A phenylalanine on a loop of the target, a probable molybdenum cofactor guanylyltransferase from Eubacteriales, sat surrounded by side chains from all three CDRs of the starting nanobody.

Target sequence: MAVDIKNTGIIILAGGKSSRMGKNKAFLALGELTLVEHIIKMGKGAGINEMILVTNEVKNYEFLDVKVVEDYYPGMGPLAGIHSGLIHSKYLNNFVIPCDMPFVTTDIINKLLLDQSDCQVVVPMMDGKYQPLTAIYTRDCIPFIEQLLKENISKVIKLYDLVKTCYVELKDDASFFNINTPNDYLLAKRYIKEDSRDE

Starting nanobody: EVQLVESGGGLVQAGGSLRLSCAASGRTSDINLTGWFRQAPGKERTFVARIIWENNAPYYADSVKGRFTISRDNAKNTVYLQMNSLKPEDTAIYYCAAVAILPDGSIRIYWGQGTQVTVSS

Predicted complex (target, then binder):
């Protein structure tokens, strides 16, 4: 049986401090929605009912209509966020995404699910580079993630040495665009304006 | 800091209308969006509507879409909630909230004290 996208969770990683724009990216306006609202709308449109936002500032996300949870291992980066999201998800398969990718589509999730049958991680490869924060993780990863976190290992790709990982070649296109800088934001605004025009 | 003051609540018959106002003062240049939440007796606070300050784009909860309209007067830093076709289930304390993005990039939510709306059948 192929994995149905409706039986897949989405784990949204928010609140990282490594970006030049800081932690305000989730609520930046892009057209009629904020960045994170674009992701929530995409998930709802695909029939995905399990959406979890992981942050250590839960009170700041009350405007969002999703489950909001904290890390169990605070200060340990995206791997700790994935861990908390997997614990709170009711589905085996979960699509992980950062809040700064407003152009993500259901097509990407479906492409990753197509090859999922026996993998514990399904990760895109683009131009020879892993995309570990735009990937499918299963709940079967939880004990291995906990092993890494207890050993103070926070690099997500170290998980791939411990679990069965499938790699999917994908083309780099607008759906993978991250908003990391003010210039990225200006480009995103131009893109959505051009894409939404009558033609 | 940001201060929010709600007004316009009251008692109204089912099918009637009310207009709520939320006046913002203080460091209003930090405000990114303003919204309305409501809390019925014995229930959790729930989202009603929000407006993005940059472009005045509105967004509504499904339960109020088509009946409520959120708007903003840019000159007065005031957000309005026009509530039409009111129902008894709209009875709640209505809170204004603002999301501010501070100069250091951190996010802060400010809340008003709330205004009571009572819809009688």
């Amino acid at each position: 049986m192929a994995v149905d996208i409706k039986n897949t969770g989405i784990i949204i990683l928010a609140g990282g401090k490594s970006s030049r724009m800081g932690k305000n990216k989730a609520f930046l306006a892009l057209g009629e929605l904020t960045l994170v609202e674009h992701i929530i709308k995409m998930g709802k449109g695909a029939g995905i009912n399990e959406m979890i936002l992981v942050t250590n500032e839960v009170k700041n996300y009350e405007f969002l209509d999703v489950k909001v949870v904290e890390d169990y291992y605070p200060g340990m980066g995206p791997l700790a966020g994935i861990h908390s999201g997997l614990i709170h998800s009711k589905y085996l398969n979960n699509f992980v995404i950062p809040c700064d990718m407003p152009f993500v589509t259901t097509d990407i999730i479906n492409k990753l699910l197509l090859d999922q049958s026996d993998c514990q991680v399904v990760v895109p490869m683009m131009d020879g580079k892993y995309q570990p924060l735009t990937a499918i993780y299963t709940r079967d990863c939880i004990p291995f993630i906990e092993q890494l976190l207890k050993e103070n290992i926070s690099k997500v790709i170290k998980l791939y040495d411990l679990v069965k990982t499938c790699y999917v070649e994908l083309k780099d296109d607008a759906s993978f665009f991250n908003i990391n800088t003010p210039n990225d934001y200006l480009l995103a605004k131009r893109y959505i304006k051009e894409d939404s025009r009558d033609e | 800091e940001v201060q929010l003051v709600e007004s316009g609540g009251g008692l109204v018959q089912a099918g009637g209308s009310l207009r709520l106002s939320c006046a913002a003062s203080g460091r209003t240049s930090d405000i990114n969006l303003t919204g309305w939440f409501r809390q019925a007796p014995g229930k959790e606070r729930t989202f009603v509507a929000r407006i993005i300050w940059e472009n005045n784009a509105p967004y509504y909860a499904d339960s109020v879409k088509g009946r409520f309209t959120i708007s903003r007067d840019n000159a007065k830093n005031t957000v309005y909630l026009q509530m039409n076709s009111l129902k008894p289930e709209d009875t709640a304390i209505y809170y204004c909230a603002a999301v501010a993005i501070l100069p250091d990039g951190s996010i802060r939510i400010y809340w008003g004290q709330g205004t009571q709306v009572t819809v009688s059948s």

That residue was F63, and the binder's L33, F37, R50, A97, V99 and I109 gathered around it. CDR3 also covered target F27 and N60, while CDR2 lay against target A29 and L33. All structures and binding outcomes here were computed, not measured.

## Step 1: L33F

The L33F variant was a weaker predicted binder than the starting design, our first baseline. In CDR1, leucine had rested against target F63. Phenylalanine touched target F27 as well, but binder I109 lost F63 and binder I107 lost its backbone hydrogen bond to target N60, suggesting that the ring crowded CDR3.

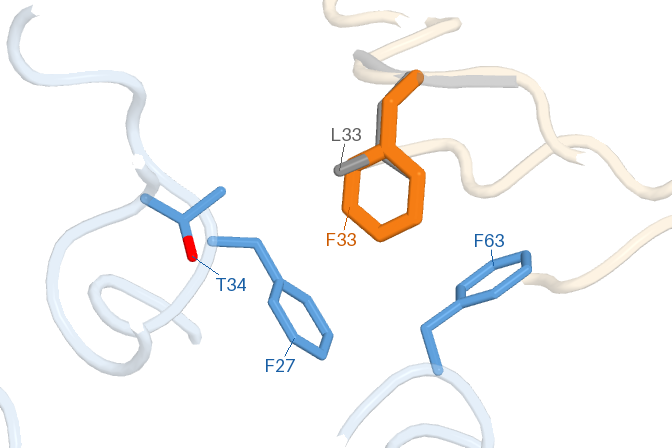
L33F beside target F27, T34 and F63, with the old side chain gray, the new one orange and target residues blue. Throughout, dashed lines are the polar contacts of just the one model drawn; the text follows the consensus of the predictions, so the two can differ.

## Step 2: G105L and S106T

Following G105L and S106T, the binder was expected to hold about as tightly as the baseline, which stayed in place. Both CDR3 positions had only grazed the target. Leucine now reached target L28, T181 and P182, while threonine found no lasting partner. Lost hydrogen bonds to target Y185 and N60 may have offset the added packing.

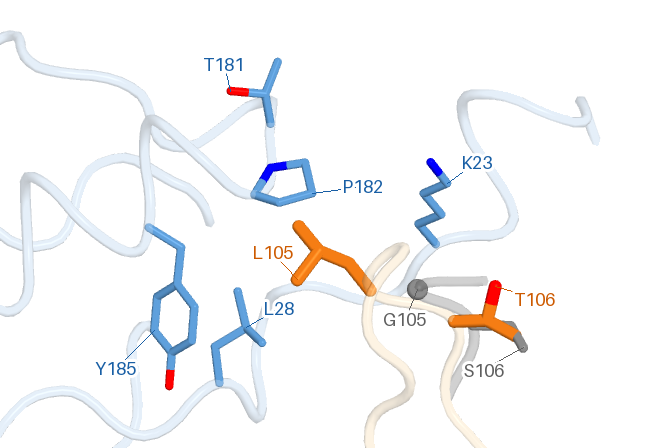
G105L and S106T near target K23, L28, T181 and P182, with the old binder laid onto the new pose.

## Step 3: A97Y and I109W

With A97Y and I109W, modelled binding was weaker. Both original CDR3 residues had touched target F63, and neither replacement did: tyrosine had no stable contact, and tryptophan lay against target F27 and N60. The binder shifted, and its L33 and R50 also left F63. Together, the rings were probably too bulky.

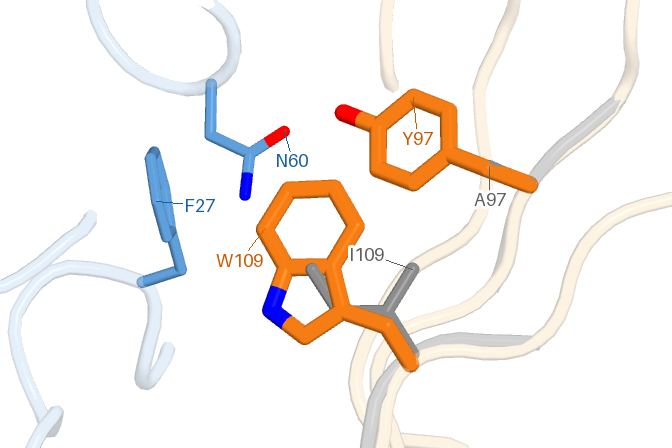
A97Y and I109W near target F27 and N60, with the old binder laid onto the new pose.

## Step 4: I109Q

Set against the baseline, I109Q was a stronger predicted binder. Glutamine kept isoleucine's packing against target N60 and F63 and added hydrogen bonds to the backbone and side chain of target E62, while its own backbone bonded to N60. Elsewhere, binder F47 met F63, and binder G105 paired backbones with target N24. A longer, unbranched side chain seemed to suit this loop, and I109Q was carried forward.

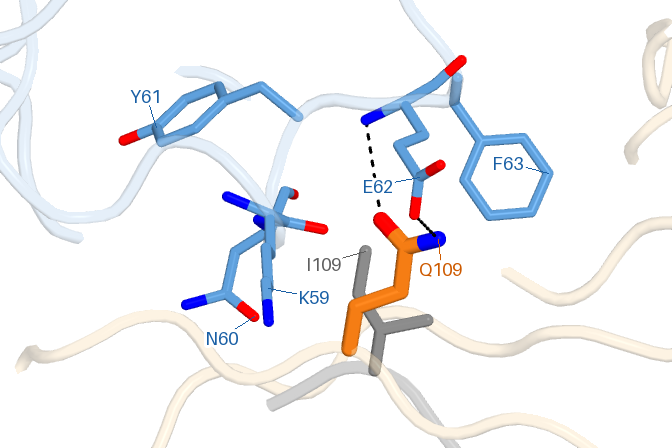
I109Q beside the target stretch from K59 to F63.

## Step 5: A97D

After A97D, the binder was expected to hold far less tightly. Alanine had nestled against target F63, whereas aspartate made no steady contact, and binder R50 and V99 lost the ring too. The likely problem was placing a charge, which prefers water, in a hydrophobic cluster.

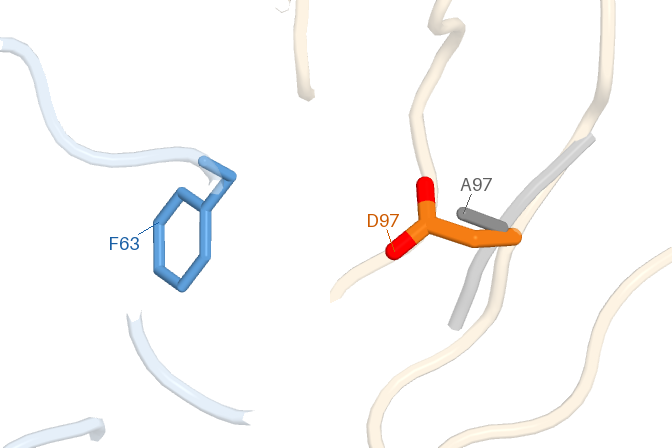
A97D beside target F63.

## Step 6: I101M and S106A

With I101M and S106A, the nanobody was predicted to bind more strongly. Both CDR3 positions had been marginal at the interface. Methionine now lay against target F27 and L28, and alanine against target K17, although binder Q109 lost its bond to the side chain of target E62. The added packing plausibly helped, but neither change was tested alone. Both joined the baseline.

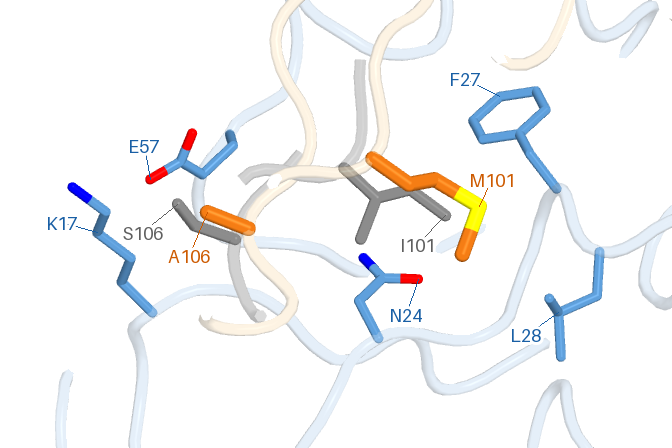
I101M and S106A among target K17, N24, F27, L28 and E57.

## Step 7: L33V

The L33V variant was a far weaker binder in the predictions. Leucine had bridged target F27 and F63, but the shorter valine only brushed F27 and missed F63, and the binder shifted. Since phenylalanine had also fared worse, this position appeared to need leucine's particular reach and shape.

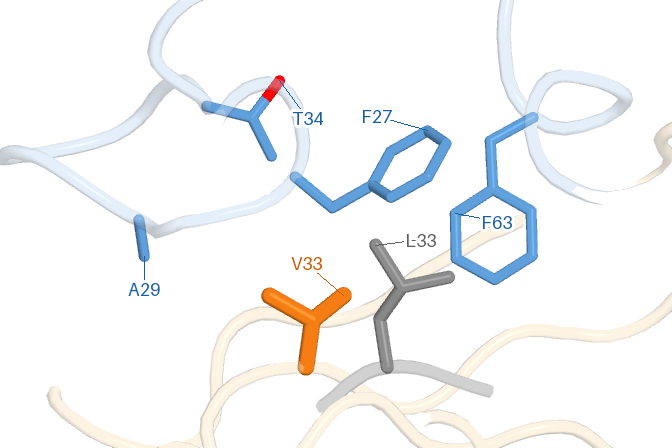
L33V near target F27, A29, T34 and F63.

## Step 8: N32L

Following N32L, the binder was expected to grip more tightly, and it became the baseline. In CDR1, asparagine had both touched target F27 and hydrogen-bonded to its backbone. Leucine kept only the packing, while binder M101 moved from target L28 to K23. A hydrophobic neighbour for the F27 ring may have been worth more than the bond.

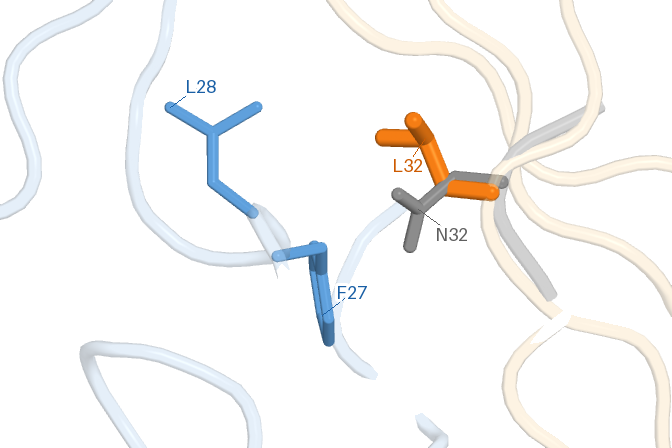
N32L beside target F27 and L28.

## Step 9: L32N and Q109I

With L32N and Q109I, computed binding was far weaker. Back at position 32, asparagine merely skimmed target F27. Isoleucine retained target N60 and F63 but lacked glutamine's bond to the E62 backbone. The result agreed with the earlier gains at these positions, though it did not show which reversal cost more.

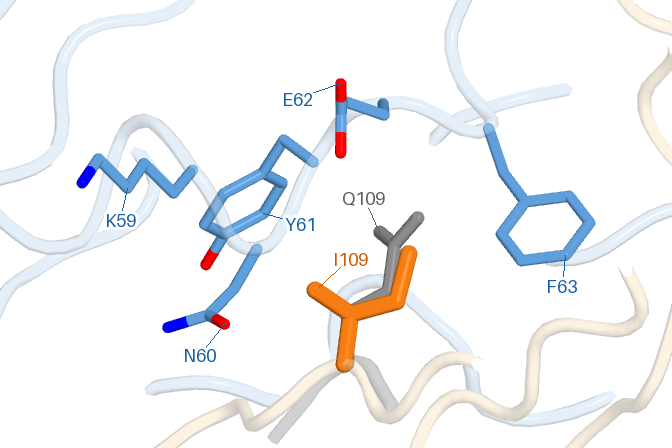
Q109I beside target N60, E62 and F63.

## Step 10: L32F and A57G

The variant carrying L32F and A57G was a far weaker predicted binder than the baseline. Binder L32 had leaned on target F27, and A57, in CDR2, on target E32. No reliable pose emerged for the new design, so contacts could not explain the loss.

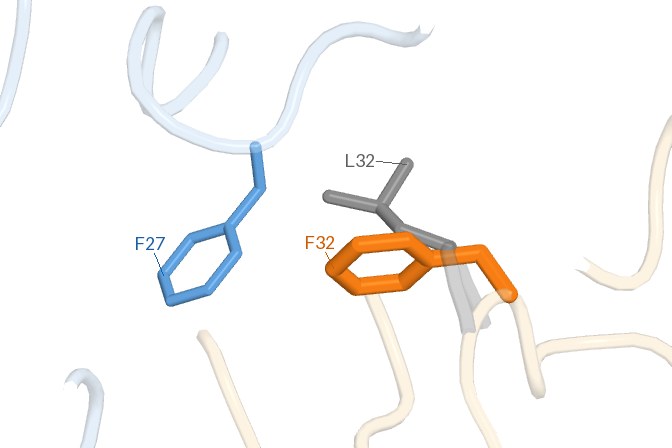
L32F beside target F27.

## Step 11: Q109M

After Q109M, the binder was expected to hold about as tightly as before. Methionine preserved the contacts with target N60 and F63 and replaced the hydrogen bond to the E62 backbone with packing against that residue. Flexible reach therefore seemed more important than polarity. The baseline kept glutamine.

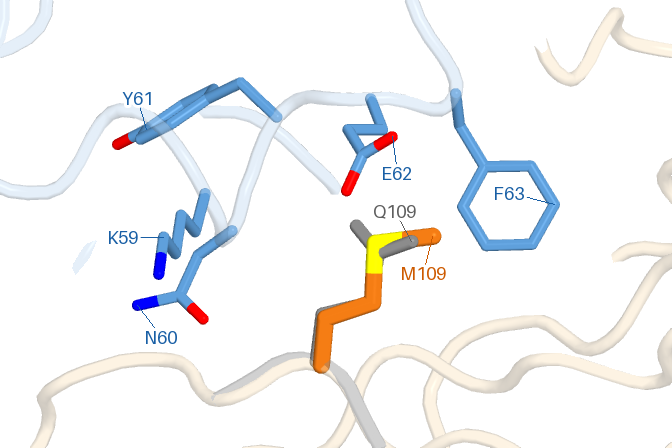
Q109M along target K59 to F63.

## Step 12: T34M and E54V

With T34M and E54V, modelled binding was about as strong as before, and neither was kept. Binder position 34, in CDR1, only grazed target F63 either way. In CDR2, valine gave up glutamate's hydrogen bond to target Y185, its salt bridge to K189 and most of its contact with A29. Those links may have been worth little, as is common where water competes, unless methionine compensated.

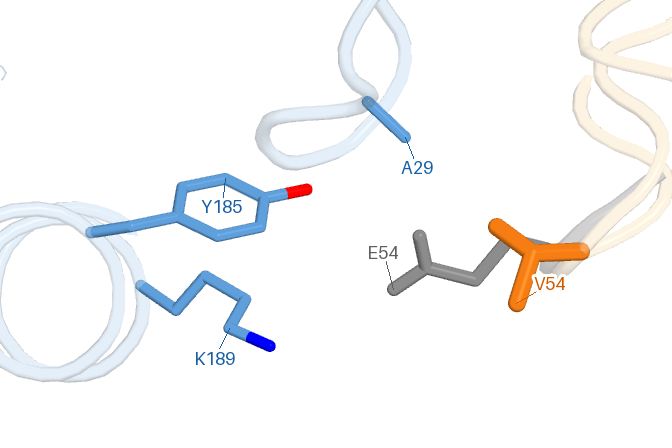
E54V near target A29, Y185 and K189.

## Step 13: N55S

The N55S variant was a roughly equivalent predicted binder, so the baseline stood. In CDR2, asparagine had hydrogen-bonded to the backbone of target G31, which the shorter serine scarcely reached. That bond appeared dispensable.

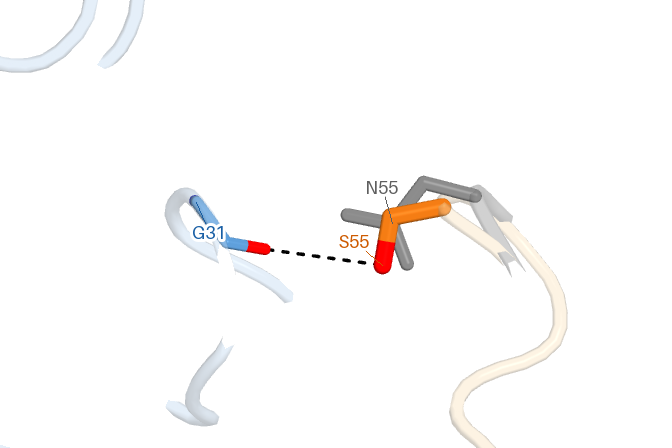
N55S beside target G31.

## Step 14: G35P and I52V

Following G35P and I52V, the binder was expected to hold far less tightly. In CDR2, isoleucine had covered target A29, L33 and T34, but valine kept only A29. In CDR1, proline lost glycine's faint touch on target F63, and binder R50 and A97 also left the ring. Reduced packing, a backbone distorted by proline, or both could have been responsible.

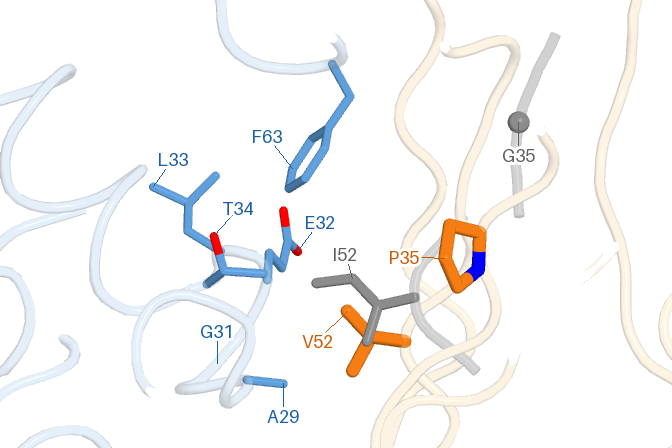
G35P and I52V near target A29, L33, T34 and F63.

## Step 15: Q109H

With Q109H, the nanobody was predicted to bind far more weakly. Histidine still touched target N60 but lost F63 and the hydrogen bonds to N60 and E62. The binder shifted, and its L32 came off target F27. A rigid ring probably could not follow the path that glutamine and methionine took.

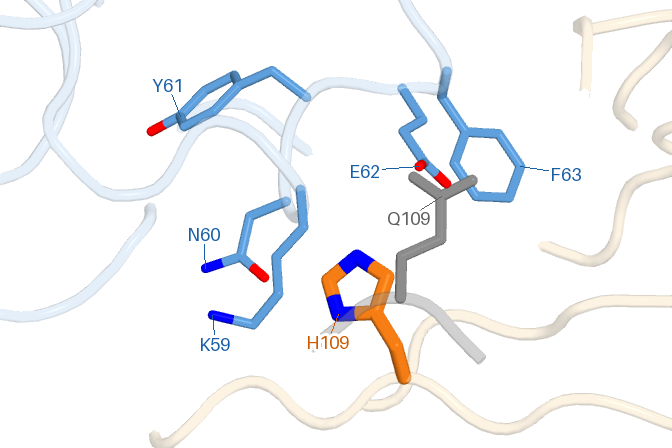
Q109H beside target N60, E62 and F63.

## What the target wanted

The best design came from step 8. It carried N32L, I101M, S106A and I109Q, had a confidently modelled interface, and was predicted to bind far better than the start.

Final sequence: EVQLVESGGGLVQAGGSLRLSCAASGRTSDILLTGWFRQAPGKERTFVARIIWENNAPYYADSVKGRFTISRDNAKNTVYLQMNSLKPEDTAIYYCAAVAMLPDGAIRQYWGQGTQVTVSS

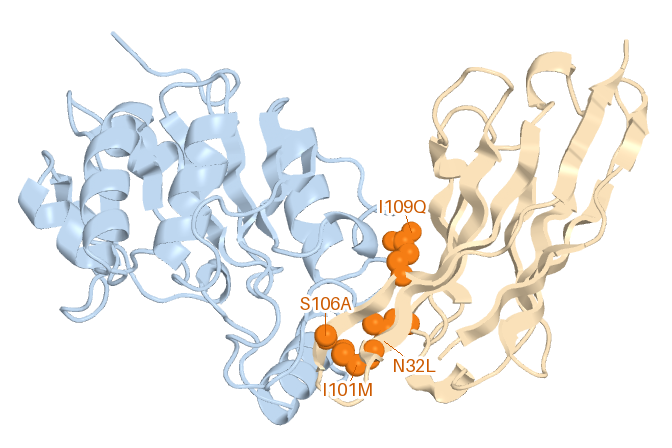
The final complex, with the target pale blue, the binder pale orange and side chains that differ from the start as orange spheres.

The predictions favored a close, largely hydrophobic fit around target F63 and F27. On the binder, that meant leucines at 32 and 33, a small alanine at 97, and flexible glutamine or methionine at 109 to span target N60, E62 and F63. Binder F37, F47, R50, V99 and I107 completed the fit but were never varied, and M101 and A106 helped as a pair. The polar contacts of binder E54 and N55 looked negotiable.

The predictions disfavored a larger or smaller residue at binder position 33, a negative charge at 97 and histidine at 109, along with the pairs A97Y with I109W, L32F with A57G, and G35P with I52V. The recurring warning sign was lost packing around target F63.